Side-chain edits in a minibinder against a GyrI-like protein

The starting design was a 67-residue minibinder, with a long N-terminal loop and two helices, modelled against a GyrI-like small molecule binding domain-containing protein from Erysipelotrichaceae.

Target sequence: MKQIKITEHESIVFTQLAIENIKQIQVYEFERYLQQFINRIQLQKVQTTGPLIHKLCGSTFTGQGDLLLDYILMVQSEHDTPGFETIASISLENCLRVEFCDHPRFFDLSHQKLSVYLYEHEYVSTGELYTLFYENSETCIHAVMYVPLEGASREIIQHS

Starting binder: VRFRFRLELDLDDLPLPDGADNGILYFVYSQWVATVRRIYRRNGDEEAMEELLEEIYNFFKKYLRRR

This is the structural model for those sequences.
């Protein structure tokens, strides 16, 4: 297994995003919503200019003790995407960054290392996690994760 | 008695995911721990904090292993 490194003070900009908000789901429902989003991208022939992006926005507990998650799925496009909700740009500054490129069975270790790093350094994050998938096959995940820290500059520009 | 943070799990002992991303859930757990510590550290109620952290740990431990 390749070494997983965490770097600080990282920045990234996403532009011309086609998105889908997915609210209040259980984690096992995520794959269905993901496949539906991918199918819409393909059916509408969106020309993407980068990785598929999963943004975990946060979590809540129900009164019955279930854990629910909020996500935004995103792709950058070369053109307008009239069938989609859009965001003109997202700028993230002062993030922790983790790059992972190995067999999928080790991917959870990247989340574990990131979480331990946050805990040991007593960083305060926004609770958001951006995961950029450059490759996602049965034999290889190439992904980069960004965790924005509290107090960082963040700018979200909507399309007018 | 001091509650110790329990994020270090042996991945060799974890079951394979059953339609769930255990890594995402591990990250979510760590964020809840951080939130609880921030709230209760400000109030100075360490015993209440430790009780709540134990409940959160046991919830996520059961949730991850049942999935």
């Amino acid at each position: 297994m390749k070494q997983i490194k965490i770097t600080e003070h990282e920045s990234i900009v996403f532009t011309q995003l086609a998105i889908e908000n997915i609210k209040q789901i259980q984690v096992y429902e995520f794959e269905r919503y993901l496949q539906q989003f991918i199918n819409r991208i393909q059916l509408q022939k969106v020309q993407t200019t980068g990785p598929l992006i999963h943004k975990l926005c946060g979590s809540t507990f129900t009164g019955q003790g279930d854990l629910l998650l909020d996500y935004i799925l995103m792709v950058q496009s070369e053109h307008d995407t009239p069938g989609f909700e859009t965001i003109a740009s997202i700028s993230l500054e002062n993030c922790l960054r983790v790059e992972f490129c190995d067999h999928p069975r080790f991917f959870d270790l990247s989340h574990q290392k990131l979480s331990v790093y946050l805990y040991e350094h007593e960083y305060v994050s926004t609770g958001e996690l951006y995961t950029l998938f450059y490759e996602n096959s049965e034999t290889c995940i190439h992904a980069v994760m960004y965790v924005p820290l509290e107090g960082a500059s963040r700018e979200i520009i909507q399309h007018s | 008695v001091r509650f110790r943070f329990r994020l270090e799990l042996d991945l060799d002992d974890l079951p394979l995911p059953d339609g769930a991303d255990n890594g995402i859930l591990y990250f979510v757990y760590s964020q809840w721990v951080a939130t609880v510590r921030r709230i209760y550290r400000r109030n100075g109620d360490e015993e209440a904090m430790e009780e709540l952290l134990e409940e959160i740990y046991n919830f996520f431990k059961k949730y991850l292993r049942r999935r």

Helix 1 made most of the contacts. Its Phe27 rested on target Leu56, Leu129 and Val147, while its Ser30, Gln31 and Trp32 hydrogen-bonded to target Ser115, Ser125 and Ser59, respectively. From helix 2, Phe59 and Phe60 covered target Phe61 and Leu67. Binder Glu8 and Asp21 lay near like charges, target Glu120 and Asp108.

All structures and outcomes here were computed, and none was confirmed by experiment. Each step edited the incumbent, the best binder so far, and was judged against it. Edits were carried forward only when a variant became the incumbent.

Step 1. L11V/A20I/R38P/Y63W gave a predicted loss. Binder Leu11 had rested on target Leu109, whereas the shorter valine only grazed target Val116. Ile20 found no steady partner, and Trp63 brushed target Val27 and Leu67 much as the tyrosine had. Proline at position 38 may have strained helix 1, since it lacks the backbone NH that a helix uses for hydrogen bonding.

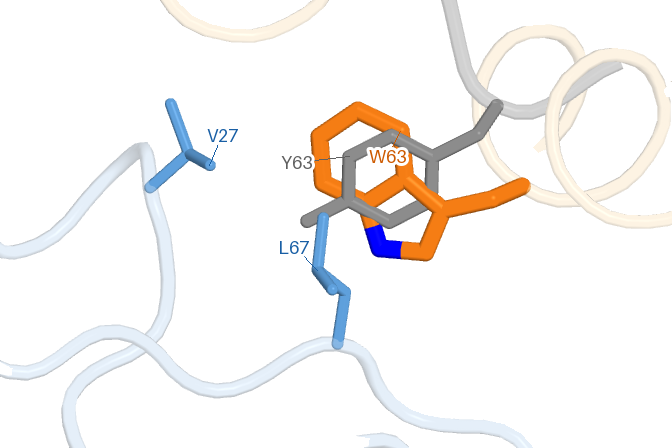
Y63W beside target Val27 and Leu67, with the old side chain gray, the new one orange and target residues blue. These views use one predicted model apiece and draw its polar contacts as dashes; the text goes by what most predictions agree on, which may be fewer bonds.

Step 2. L7F/E8G/P17F/S30G outperformed the starting design in silico and became the incumbent. Binder Phe7 lay against target Tyr119, which leucine had only skimmed, and Gly8 removed the acid near target Glu120. Phe17 touched target Gln112 lightly, while Gly30 gave up the hydrogen bond to target Ser115. Better packing and less repulsion probably outweighed that cost.

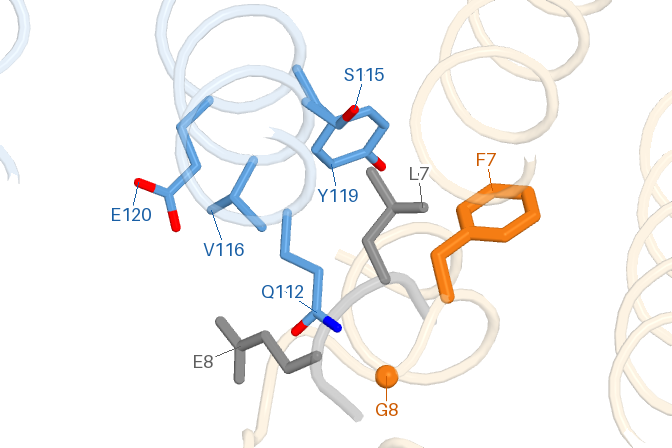
L7F and E8G with target Gln112, Ser115, Val116, Tyr119 and Glu120.

Step 3. Q31H/R37K/F60V was far less likely to bind, by the model. Binder His31 kept the hydrogen bond to target Ser125, and Lys37 stayed against target Tyr119. The clearest change was in helix 2, where Phe60 had covered target Phe61 and Leu67 but valine scarcely reached the former. Uncovering this hydrophobic patch was the likeliest cause.

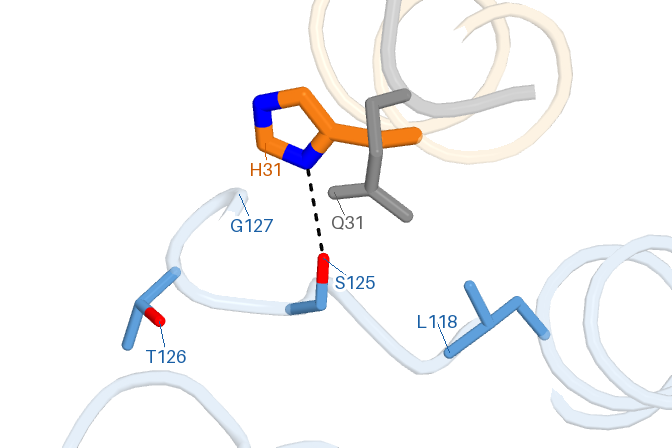
Q31H with target Leu118, Ser125, Thr126 and Gly127.

Step 4. R4Y/Y26S/F60H produced a large predicted loss. The variant could not be placed reliably, so its contacts were unknown. In the incumbent, Arg4 had no steady partner, Tyr26 leaned on target Gln112 and Ser115, and Phe60 covered target Phe61 and Leu67. Shrinking one ring to serine and making the other more polar may have weakened both helices' hold.

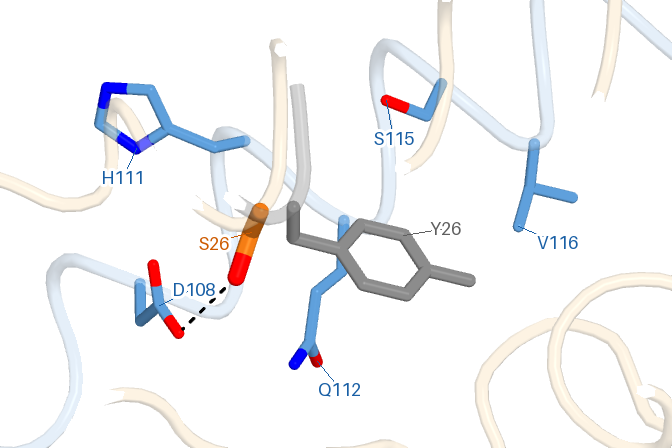
Y26S with target Asp108, His111, Gln112, Ser115 and Val116.

Step 5. L9I/A20F/D21F brought a predicted gain and became the incumbent. Binder Ala20 had hardly met the target, but Phe20 nestled among target Phe30, Leu34, His54, Phe107, Thr131 and Phe133. Phe21 kept the contact with target Val27 and added target Phe30. The binder moved, bringing its Phe17 onto target Leu34, although its Phe7 left target Tyr119 and its position 9 left target Val116. Filling a largely aromatic pocket probably drove the gain, but no edit was tested alone.

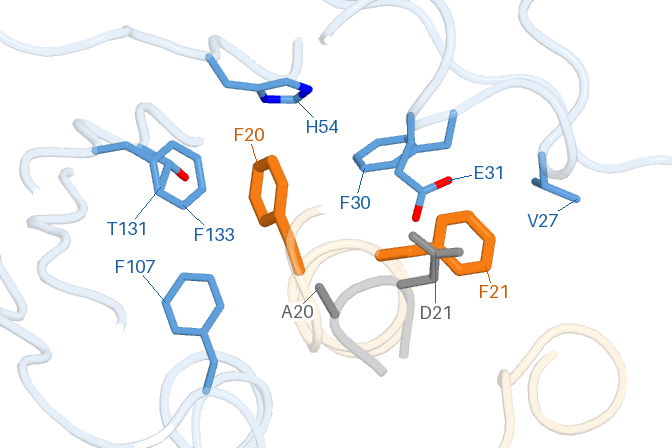
A20F and D21F with target Val27, Phe30, Glu31, His54, Phe107, Thr131 and Phe133.

Step 6. For R6Q/L16F, the predicted effect was negative. Binder Gln6, like the arginine before it, made only glancing contact. Phe16 settled on target Phe133, Asn136 and Ile141, where leucine had merely brushed target Glu31. Meanwhile, binder Ile24 lost target Phe30. The new ring may have traded one contact for another, but the contacts did not clearly explain the loss.

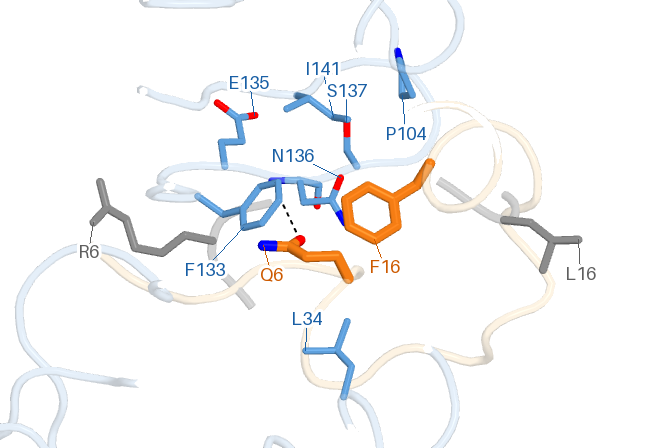
L16F and R6Q, with the old binder laid onto the new pose, near target Phe133, Asn136 and Ile141.

Step 7. R6Y/D18E/F21I underperformed in silico. Binder Tyr6 formed a backbone-to-backbone hydrogen bond with target Asn136, while Glu18 lost the aspartate's faint contacts. Ile21 still met target Val27 but no longer reached target Phe30. A branched aliphatic side chain may have been a poor substitute for a flat ring against that aromatic residue.

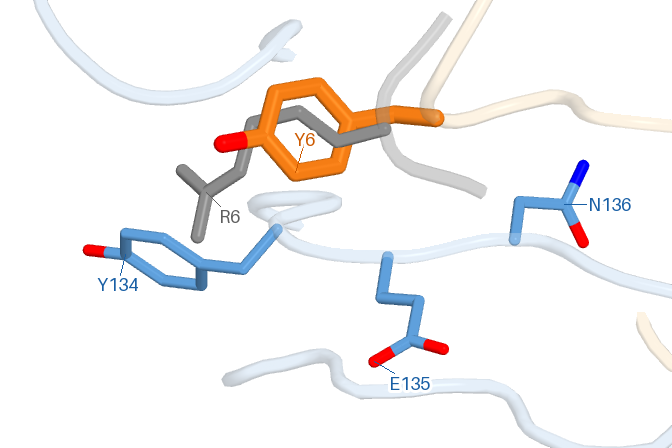
R6Y, with the old binder laid onto the new pose, beside target Tyr134, Glu135 and Asn136.

Step 8. L11I/L16V/F21Q/I24L was less likely to bind, by the model. In the binder's loop, Ile11 let go of target Gln35 and Val16 found target Pro104 and Ile141. In helix 1, Gln21 retained only target Val27, and Leu24 exchanged target Phe30 for target His54 and Tyr71. Both helix edits thus withdrew from the same target ring, which may have outweighed the new contacts.

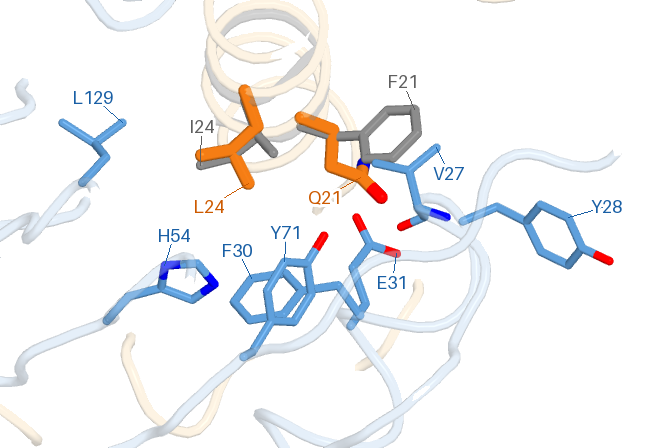
I24L and F21Q with target Val27, Tyr28, Phe30, Glu31, His54, Tyr71 and Leu129.

Step 9. The predicted effect of E50R/Y63E was positive, and this variant became the incumbent. Binder position 50 had no steady target contact before or after, and Glu63 only skimmed target Val27, on which tyrosine had rested. Elsewhere, binder Phe5, Val28 and Trp32 gained target Tyr134, Leu67 and Thr60, respectively. The edited residues' own contacts did not explain the gain, so any benefit was probably indirect.

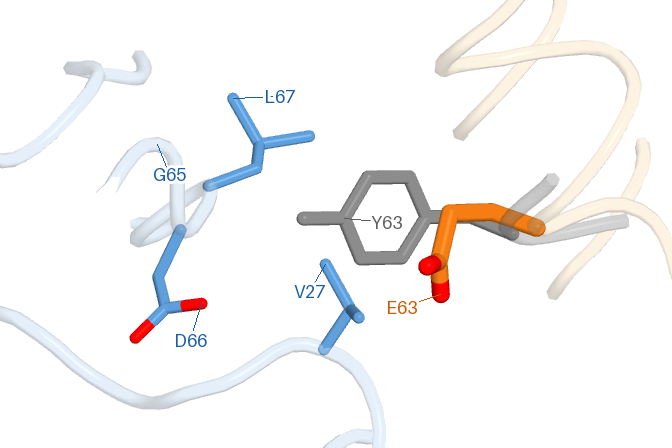
Y63E with target Val27, Gly65, Asp66 and Leu67.

Step 10. I9T/F27M/E63R underperformed by a wide margin in silico. Binder positions 9 and 63 had little contact either way. Phe27, however, had filled a site formed by target Leu56, Gly127, Glu128, Leu129 and Val147. In the shifted pose, methionine kept only target Leu129 and turned toward target His111 and Leu114. A flexible chain apparently could not replace the broad, rigid ring.

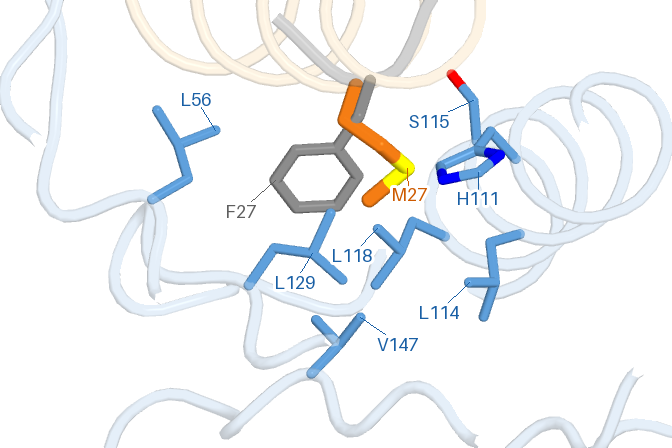
F27M with target Leu56, His111, Leu114, Ser115, Leu118, Leu129 and Val147.

Step 11. With L16Y/I24T/F27L/V28I, the predicted loss was large. Binder Tyr16 gained a hydrogen bond to target Glu138, and Ile28 extended its packing to target Leu56 and Leu69. But Thr24 left target Phe30, and Leu27, like methionine, lost most of the phenylalanine's partners as the binder moved. This suggested that position 27 needed the right shape as well as hydrophobicity.

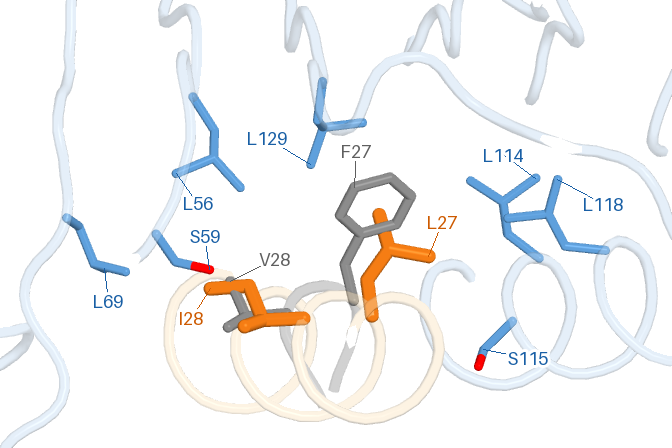
F27L and V28I with target Leu56, Ser59, Leu69, Leu114, Ser115, Leu118 and Leu129.

Step 12. R4Y/L11A/F17Y/F21Y had a negative predicted effect. Binder Tyr4 found no partner, Ala11 lost target Gln42, and Tyr21 kept its contacts while adding target Tyr28. Phe17 had sat among target Leu34, Ile38, Leu52, Phe133 and Asn136. In a shifted pose, Tyr17 hydrogen-bonded to that asparagine but lost the isoleucine, Leu52 and Phe133. Its hydroxyl may have been poorly suited to so nonpolar a site.

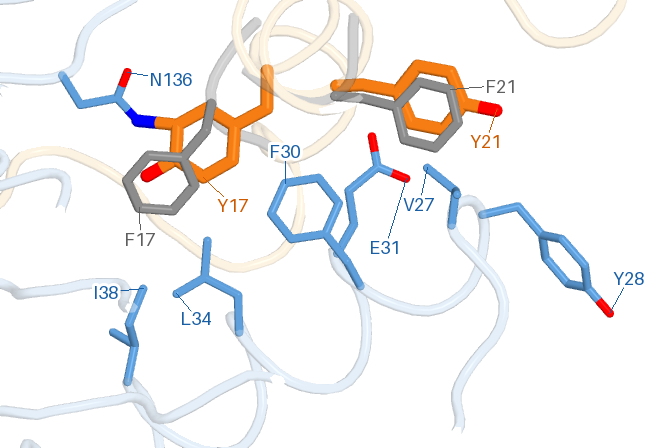
F17Y and F21Y with target Val27, Tyr28, Phe30, Glu31, Leu34, Ile38 and Asn136.

Step 13. F3W/F20V/Q31F/E63Q led to a predicted loss. Binder Val20 kept target Phe30, Phe107 and Phe133 but fell short of target Leu34, His54 and Thr131. Phe31 could not make glutamine's hydrogen bond to target Ser125, Trp3 left target Tyr134, and Gln63 had no steady contact. An underfilled pocket and a missing hydrogen bond were both plausible causes.

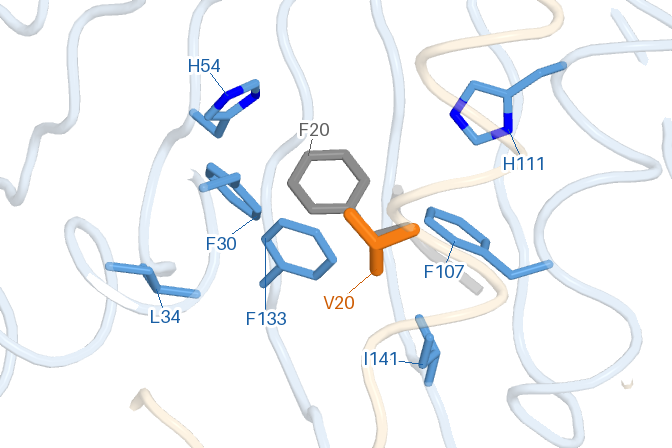
F20V with target Phe30, Leu34, His54, Phe107, His111, Phe133 and Ile141.

Step 14. The predicted effect of G23R/F27H/Q31S/F60V was strongly negative, and no dependable binding arrangement emerged. Binder Gly23 had lain close to target Asp108 and His111, perhaps leaving little room for arginine. The other edits altered both the Phe27 and Phe60 rings and shortened the side chain that bonded to target Ser125. Any of these could have contributed.

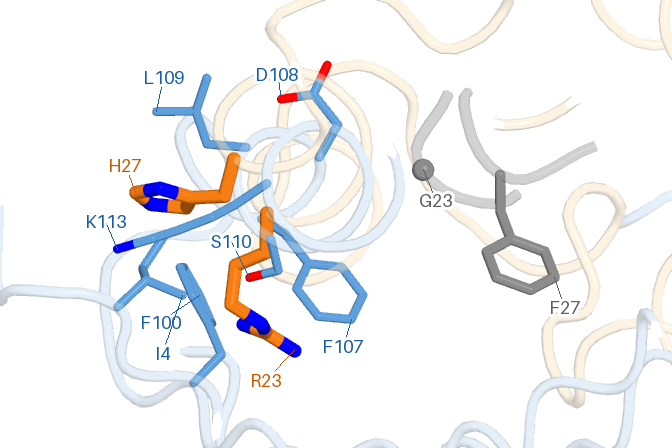
F27H and G23R, with the variant laid onto the earlier design's pose, near target Phe107, Asp108, Leu109 and Ser110.

Step 15. R4Q/P15E/F17Y fell behind the incumbent in silico. Binder Gln4 just reached target Tyr119, Glu15 lost proline's contact with target Ser137, and Tyr17 made no steady contact at all in the altered pose. Losing the proline's rigidity, together with adding a hydroxyl to the ring, may have released this stretch of loop.

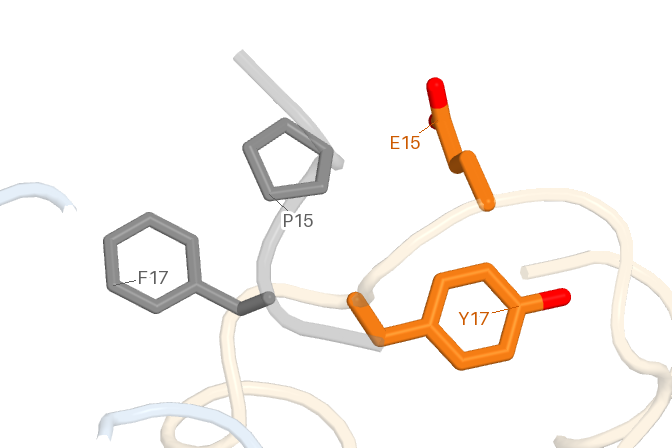
F17Y and P15E, with the old binder laid onto the new pose and no target residue close enough to be drawn.

Step 16. The model rated F17L/N43A/F59Q less likely to bind. As the pose changed, binder Leu17 left the hydrophobic site around target Ile38 and Leu52 and lay against target Glu31. Gln59 kept target Phe61 but lost target Leu67, while position 43 stayed out of contact. Removing two rings from nonpolar surfaces probably accounted for the loss.

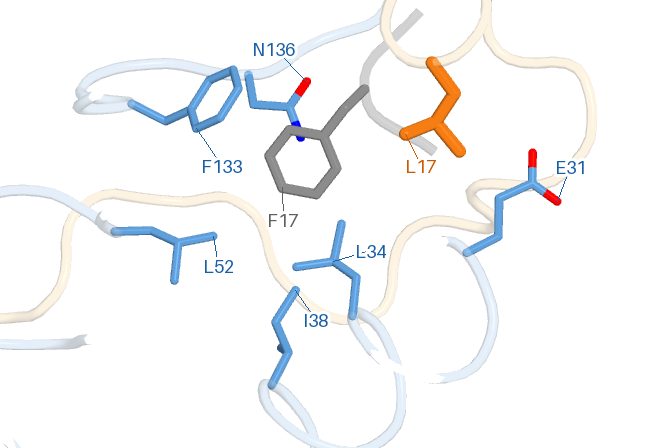
F17L with target Glu31, Leu34, Ile38, Leu52, Phe133 and Asn136.

Step 17. R2L/V28A resulted in a large predicted loss. Binder position 2 had no steady contact with either side chain. Val28 had pressed on target Leu67, whereas alanine only grazed it and target Ser59, and the binder shifted. The missing methyl groups probably left a gap beside target Leu67, although an indirect effect of R2L was not excluded.

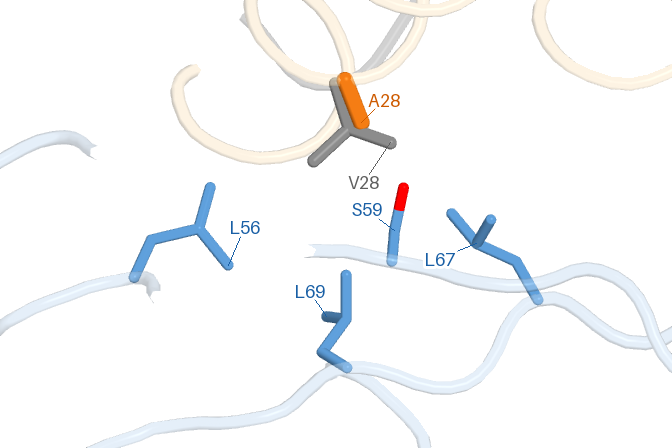
V28A with target Leu56, Ser59, Leu67 and Leu69.

Step 18. P15D/F59L underperformed the incumbent in silico. Binder Asp15 left target Ser137 and made only faint contacts around target Pro104. Leu59 met target Phe61 and Gly65 but, like glutamine at this position, missed target Leu67. The pose shifted, and either a looser loop or thinner cover of that leucine could have been responsible.

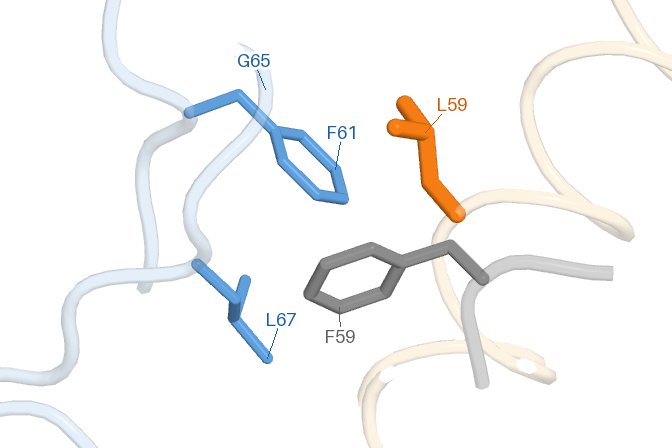
F59L with target Phe61, Gly65 and Leu67.

Step 19. L16F/N22R left predicted binding essentially unchanged, and the incumbent stayed. Binder Phe16 exchanged target Glu31 for target Phe133, Asn136 and Ile141. Arg22 kept asparagine's contact with target Asp108 and added a salt bridge. As the binder moved, however, its Pro15 lost target Ser137 and its Phe20 lost target Leu34, so gains and losses may have cancelled.

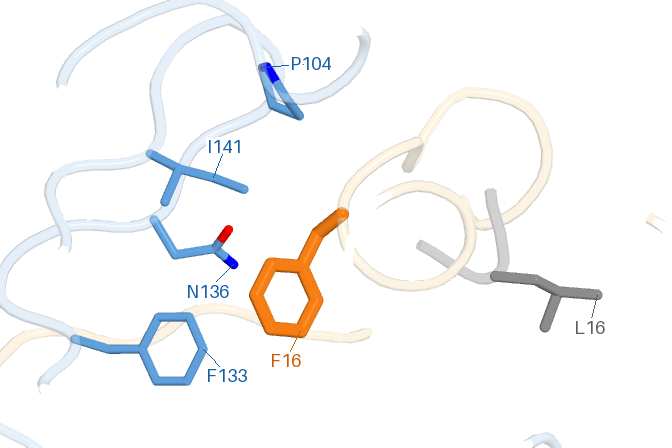
L16F, with the old binder laid onto the new pose, beside target Pro104, Phe133, Asn136 and Ile141.

The best design overall came from step 9 and carried L7F/E8G/L9I/P17F/A20F/D21F/S30G/E50R/Y63E. It had a confidently modelled interface and far outperformed the starting design in silico.

Final binder: VRFRFRFGIDLDDLPLFDGFFNGILYFVYGQWVATVRRIYRRNGDEEAMRELLEEIYNFFKKELRRR

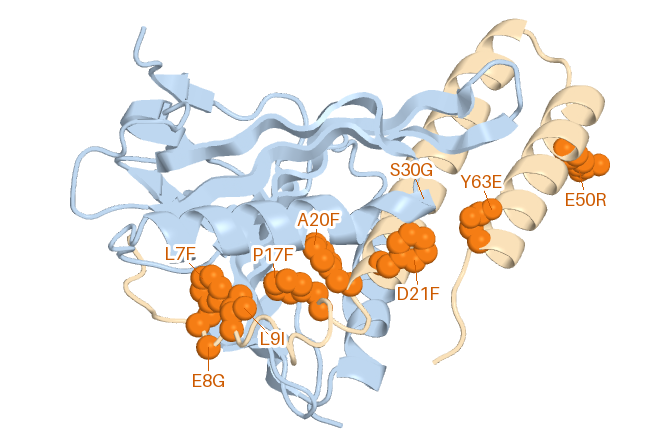
The whole final complex, with the target pale blue, the binder pale orange and side chains that differ from the start as orange spheres.

The predictions favored phenylalanines spread over three hydrophobic areas of this target. In the first, binder Phe17 met target Leu34, Ile38 and Leu52, Phe20 filled the pocket around target Phe107 and Phe133, and Phe21 and Ile24 covered target Phe30. In the second, binder Phe27 sat among target Leu56, Leu129 and Val147. In the third, binder Phe59 and Phe60 covered target Phe61 and Leu67, with Val28 also against the leucine. Around these, the favored design kept Pro15 in the loop and hydrogen bonds from Gln31 and Trp32 to target Ser125 and Ser59.

The predictions disfavored smaller or more polar replacements for these phenylalanines, even tyrosine at position 17. Every variant that altered binder Phe27, Val28 or Phe60 suffered a large predicted loss, although edits always came in groups and individual blame remained an inference. New hydrogen bonds or a salt bridge brought no predicted gain when existing packing was lost alongside them. The computed preference was to keep the hydrophobic sites filled with side chains of matching size and shape.